Client: The target is the PUA domain of human NSUN6, a tRNA cytosine methyltransferase, and the binder is an antibody Fv.

Target sequence: QCEAIVGAQCGNAVLRGAHVYAPGIVSASQFMKAGDVISVYSDIKGKCKKGAKEFDGTKVFLGNGISELSRKEIFSGLPELKGMGIRMTEPVY

Starting design: VH: QVQLVQSGAEVKKPGASVKVSCKAFGYTVTYYFIHWVRQAPGQGLEWVGWINPNLGTTNYAQKFQGRVTMTRDTSISTAYMELSRLRSDDTAVYYCAREAYDGAEFAIWGQGTMVTVSS VL: DIQMTQSPSSVSASVGDRVTIACRASESIEILLNWYQQRPGKAPQLLIYAASNLASGVPSRFSGSGSGTDFTLTINSLQPEDFATYYCQQVGPLTFTFGGGTKLEIK

In silico complex, binder last:
């Protein structure tokens, strides 16, 4: 299952019931496509590099969601124009 | 283009309630939390609480528990903060602000609403 | 709730000076710390997010540093327009507490 890593501020908003806004996504699996079921994690230490394809550092699982955007769409162009990146469907809370 | 527009100034007596509105323009209101922050004259900023406009869930600073209620009407893209049992030390400018989740938290603020509580 | 302590509460400095403002959290908040500038009669404006990232349009003379419990805002080469009050803010996970503020007065 494809994975996405979000920044800690975005992750905390998810834990309060938010969805994932595209600029909050730090990393996504190489072959992630719109419509995929995604495992969503928070980079609580801020160590994940923007645009990474995987991250093996400290991360916290936030739940599953459905990607609204592909990896290519997330990391190309201006992220603030892209809106929701992942709709949380099975959050851990 | 993104902006938050608040209701006008209010003058209230001790013991009354006040309800301040915050109308969102230029974005989908259900996607972002709205925070309320106040500032008494000559004093610092004080976080009051947040509302998730999608779910209607809230969290308030402990100081305001039992006196503040935050609500919203998504059909008109508007959040509300109601403060009850007003006293003179509630005199302040009340701001709404949008939480962005992308590290630019609270970059968008309303213009502020002056609430004066006097006898 | 997390307590945020700013120091000093006020500072007087001359144009061209370097000014440093401190903020301390009552428990670790990692990098979840923002800085704001507030000019008299205006809403606050974001300067720094995630402890060290400069917000869009903010001059490079501003910088932030720190993580955990101890944070600083630094203004290099103070300008007349920097007369304002500065606030730190803990930004989540549940509460969003401001520091008490630091009033910067230009000599």

What does the site look like?

Consultant: It includes target helix residues A8, Q9, N12, L15, R16 and P23, and loop residues such as A18, Y21, K45 and K82. All structures and binding effects here are computed rather than measured, and may be mistaken.

Binder residues are marked heavy or light, and numbered sequentially along each chain. Every mutant is built on and compared with the template, the best design so far.

Client: Heavy Y31 rests against target M84, and heavy D102 against target P23. How would you classify heavy Y31D with heavy D102E: enhancing, neutral or detrimental?

Consultant: Detrimental to predicted affinity, so the starting design remains the template. Heavy D31 hydrogen-bonds to target Y21, while heavy E102 leaves P23 for target G7, G24 and the backbone of Q9 and C10. Heavy Y101 loses target A18. The new bonds may not repay the lost packing, but neither mutation can be blamed alone.

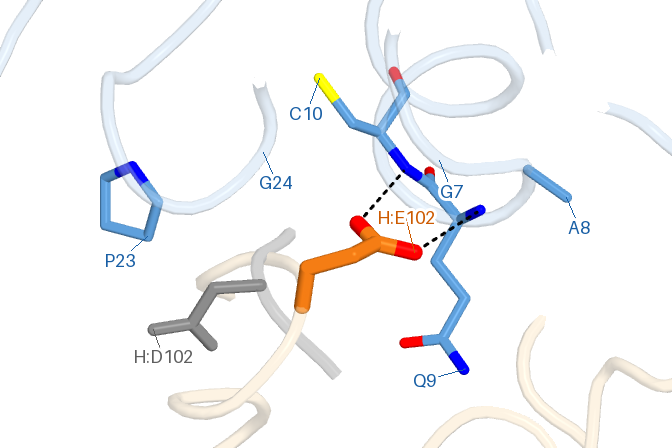
Heavy D102E near target Q9, C10, P23 and G24, with the old side chain gray, the new one orange and target residues blue. Throughout, dashed lines are the polar contacts of just the one model drawn; only those that persist from model to model count as bonds in the text.

Client: Heavy D102 touches target P23, while heavy A104 has no stable contact. Is the mutant with heavy D102E and heavy A104S predicted to be the better binder?

Consultant: Yes, predicted better, and it becomes the template. Heavy E102 stays on P23. Heavy S104 hydrogen-bonds to target R16 and the Q9 backbone, and heavy E105 and light A50 gain bonds to Q9. Heavy Y101 trades target C10, A13 and A18 for P23. The small serine hydroxyl plausibly suits this polar spot, though the pair shares the credit.

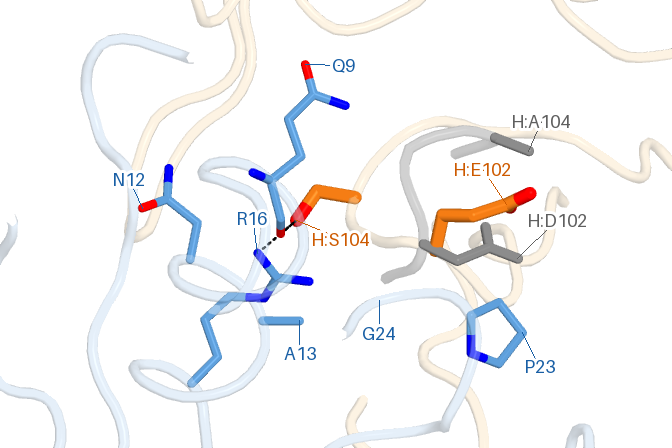
Heavy A104S and D102E near target Q9, R16 and P23, with the old binder laid onto the new pose.

Client: Heavy Y101 now lies against target P23, and heavy G103 grazes target Q9 and C10. Weaker or stronger with heavy Y101L and heavy G103T?

Consultant: Weaker, as modelled. Heavy L101 moves to target A13, Y21 and the C10 backbone, and heavy T103 only brushes Q9. Heavy S104 loses its bonds to target Q9 and R16, suggesting that one or both mutations unsettle this CDR-H3 loop.

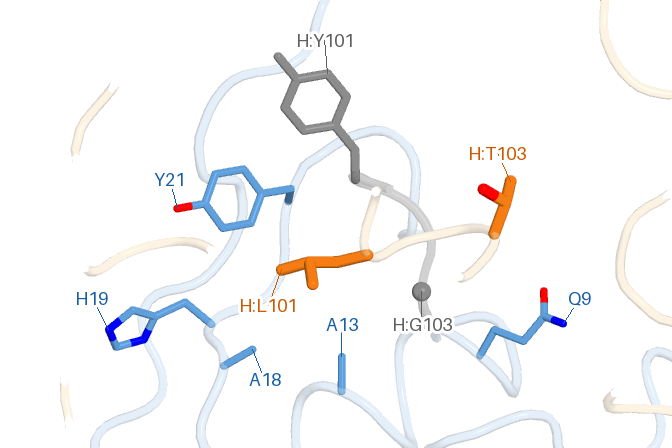
Heavy Y101L and G103T near target Q9, A13 and Y21, with the old binder laid onto the new pose.

Client: Light P93, in CDR-L3, only skims target N12, L15 and R16. What does light P93Y do to complex formation?

Consultant: It is predicted to be disfavoured. The tyrosine packs against those residues and its backbone bonds to R16, but heavy S104 loses its bonds to the target Q9 backbone and heavy Y101 leaves target P23. Accommodating the large ring may disturb the heavy chain's fit.

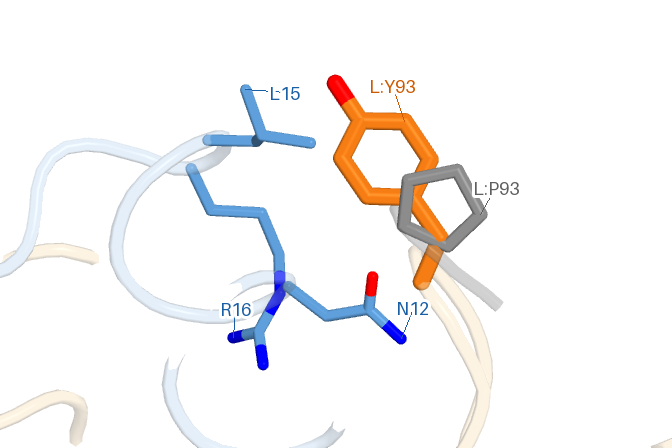
Light P93Y beside target N12, L15 and R16.

Client: Does light P93V, replacing that same loosely touching proline, leave affinity intact?

Consultant: Predicted affinity actually increases, and this mutant becomes the template. Light V93 packs against target N12 and L15 and makes a backbone hydrogen bond to R16, with nothing lost elsewhere. Tyrosine makes that bond too, so valine's advantage is probably its compact fit.

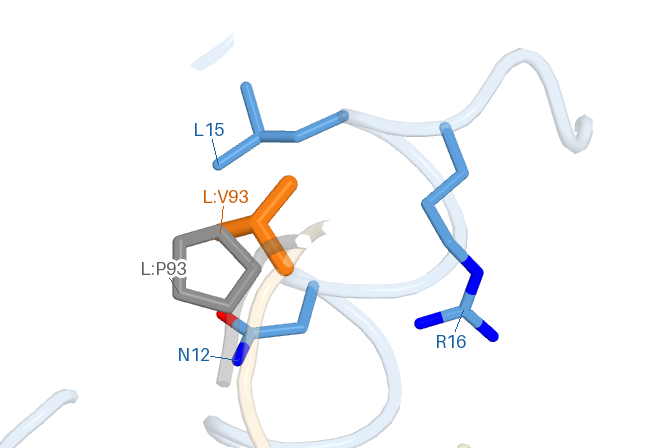
Light P93V beside target N12, L15 and R16.

Client: In this template, heavy Y31 leans on target Y21 and bonds to it through the backbone. Is heavy Y31D alone enhancing, neutral or detrimental?

Consultant: Slightly enhancing in the prediction, and it is carried forward. Heavy D31 still packs against Y21, now hydrogen-bonding through its side chain; a carboxylate may suit the tyrosine hydroxyl. Both mutations of the first mutant are now in the template, so their effect seems to depend on the surrounding residues.

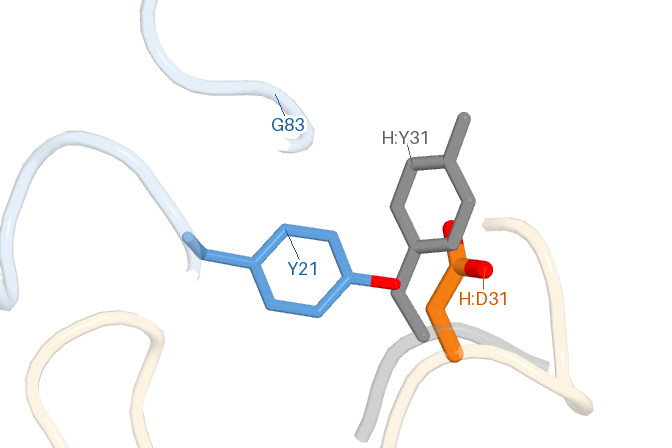
Heavy Y31D beside target Y21 and G83.

Client: Light A55, in CDR-L2, makes no lasting contact with the target. Is light A55E predicted to bind better?

Consultant: No, predicted comparable, so the template stays. The glutamate finds no target partner either, which probably explains the indifference.

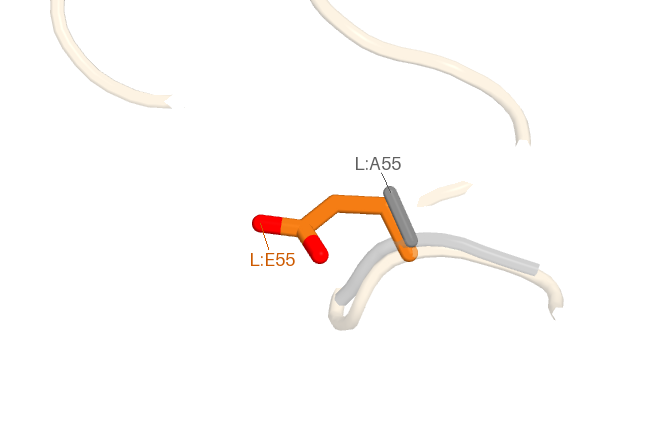
Light A55E, with no target residue close enough to draw.

Client: Light N34 hydrogen-bonds to target Q9, and light V93 contacts target N12, L15 and R16. Stronger or weaker with light N34H and light V93M?

Consultant: Far weaker, by prediction. Light M93 keeps valine's contacts, but light H34 hardly reaches Q9. The pose shifts: heavy Y101 and E102 leave target P23, and heavy D31 loses its bond to target Y21, while contacts appear at target G17. Losing the asparagine's bond is a plausible cause, though the longer methionine could contribute.

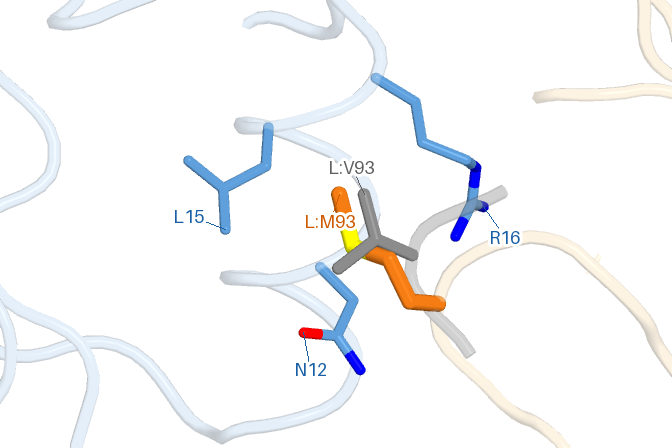
Light V93M beside target N12, L15 and R16.

Client: Heavy G103 grazes target Q9 and C10, while light A50 packs against Q9 and bonds to it through the backbone. Predict the effect of heavy G103V with light A50Y on complex formation.

Consultant: It is predicted to be strongly disfavoured. Light Y50 bonds to the backbone of target A8 and Q9, but heavy V103 adds little contact. Heavy S104 loses its backbone pairing with Q9, and heavy Y101 leaves target P23. Added bulk from either side may crowd Q9.

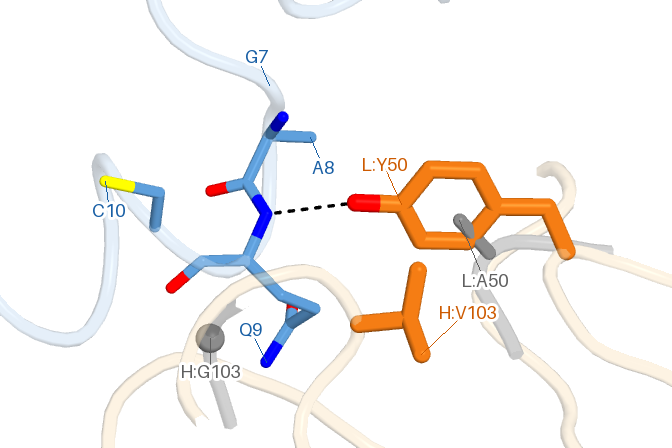
Light A50Y and heavy G103V around target G7, A8, Q9 and C10.

Client: Light I31 rests on target A8 and K45, and light A50 on target Q9. Does affinity stay intact with light I31M and light A50Y?

Consultant: No, predicted affinity drops. Light Y50 keeps Q9 and reaches target A8, I44 and G46, but light M31 holds no stable contact and light L32 loses Q9. The lost packing may outweigh the gains. Both mutants carrying light A50Y fare worse, although neither isolates it.

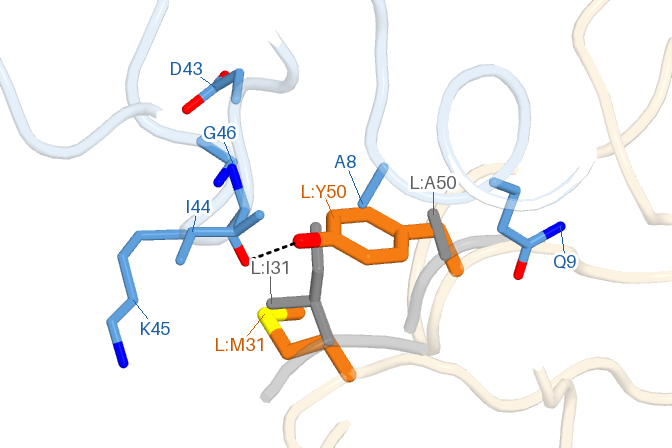
Light A50Y and I31M near target A8, Q9, I44, K45 and G46.

Client: Heavy F33 lies against target R16 and A18, and light I31 against target A8 and K45. How do you classify heavy F33I with light I31G?

Consultant: Neutral for computed affinity, so neither is kept. Heavy I33 retains R16, and light G31 merely brushes target Q9. Heavy D31 rearranges, gaining target M84 and a salt bridge to target R87, which may offset the lost packing.

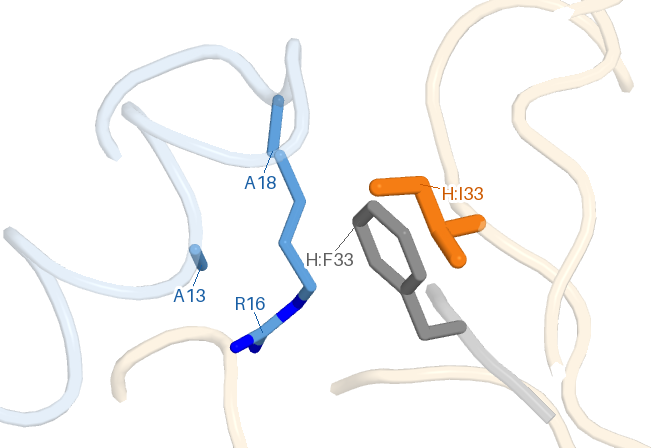
Heavy F33I beside target A13, R16 and A18.

Client: Heavy S104 hydrogen-bonds to target R16 and the Q9 backbone. Is heavy S104T predicted to be the better binder?

Consultant: No, predicted worse. Threonine bonds to Q9 but gives up the Q9 backbone and R16, and heavy E105 and light A50 lose their bonds to Q9 too. Both side chains carry a hydroxyl, so the extra methyl group probably fits poorly here.

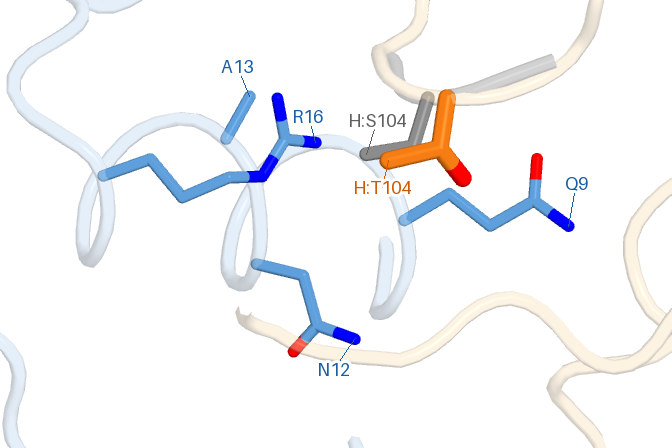
Heavy S104T among target Q9, N12, A13 and R16.

Client: Light L33 scarcely meets target Q9. Weaker or stronger with light L33Y?

Consultant: Neither, as predicted, and the template stands. The tyrosine is just as marginal, so this position likely contributes little directly. Light E30 swaps its salt bridge with target K45 for simple packing, at no evident cost.

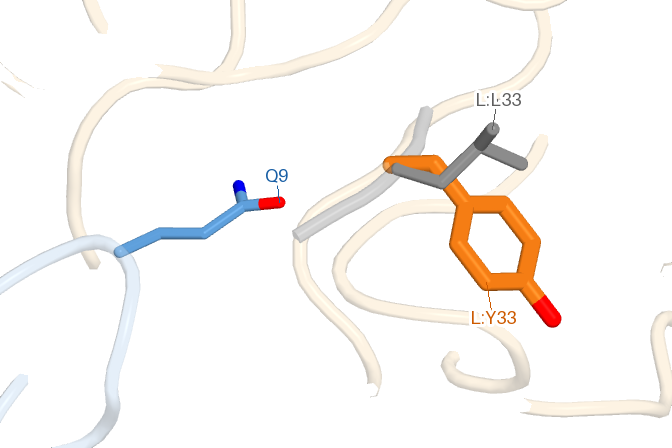
Light L33Y near target Q9.

Client: Back at light A55, which has no regular target partner, what would light A55D do to complex formation?

Consultant: It is predicted to leave it unaffected, and alanine stays. Like glutamate, aspartate makes no stable contact, so the charge is probably too remote to matter.

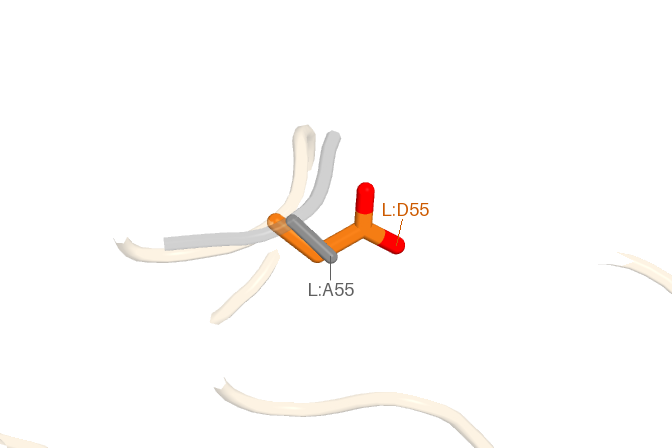
Light A55D, with no target residue close enough to draw.

Client: Heavy Y32 just brushes target Y21, and light L32 sits against target A8 and Q9. Do heavy Y32L and light L32N leave affinity intact?

Consultant: Modelled affinity actually rises, and both join the template. Heavy L32 and Y101 now pack against Y21, while light N32 hydrogen-bonds to target N12. Heavy D31 and E105 switch to backbone bonds with target Y21 and Q9, respectively. Closer packing around Y21 and an amide partner for N12 could each help, but their shares cannot be separated.

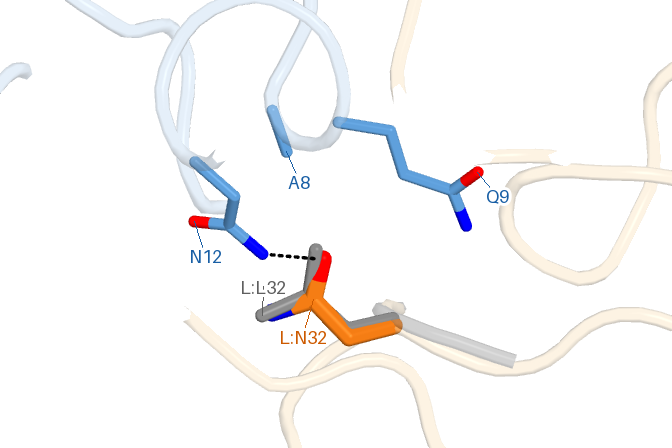
Light L32N beside target A8, Q9 and N12.

Client: Which design ranks highest overall?

Consultant: That one, which is predicted to bind far better than the start and has a confidently modelled interface. It carries heavy Y31D, Y32L, D102E and A104S, with light L32N and P93V.

Final design: VH: QVQLVQSGAEVKKPGASVKVSCKAFGYTVTDLFIHWVRQAPGQGLEWVGWINPNLGTTNYAQKFQGRVTMTRDTSISTAYMELSRLRSDDTAVYYCAREAYEGSEFAIWGQGTMVTVSS VL: DIQMTQSPSSVSASVGDRVTIACRASESIEINLNWYQQRPGKAPQLLIYAASNLASGVPSRFSGSGSGTDFTLTINSLQPEDFATYYCQQVGVLTFTFGGGTKLEIK

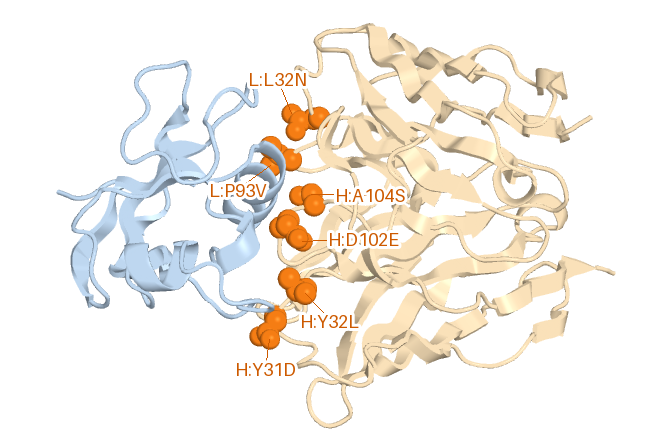
The final complex, with the target pale blue, the binder pale orange and side chains that differ from the start as orange spheres.

Client: What does this target want from a binder?

Consultant: The predictions favour compact polar residues around target Q9 and N12: serine at heavy 104 and asparagines at light 32 and 34. Target R16 takes a salt bridge from heavy E99 and aromatic packing from heavy F33, heavy W50 and light F96, though isoleucine at heavy 33 is tolerated in a paired mutant. A small hydrophobic valine at light 93 suits target N12 and L15. Heavy D31, L32, Y101 and E102 cover target Y21 and P23.

They disfavour threonine at heavy 104 and tyrosine at light 93. Less certainly, since the evidence comes from pairs, they disfavour extra bulk at heavy 103, light 34 and light 50. Acidic residues at light 55 and tyrosine at light 33 make little difference. Above all, they favour side chains that add contact without disturbing the hydrogen bonds around target Q9 and R16.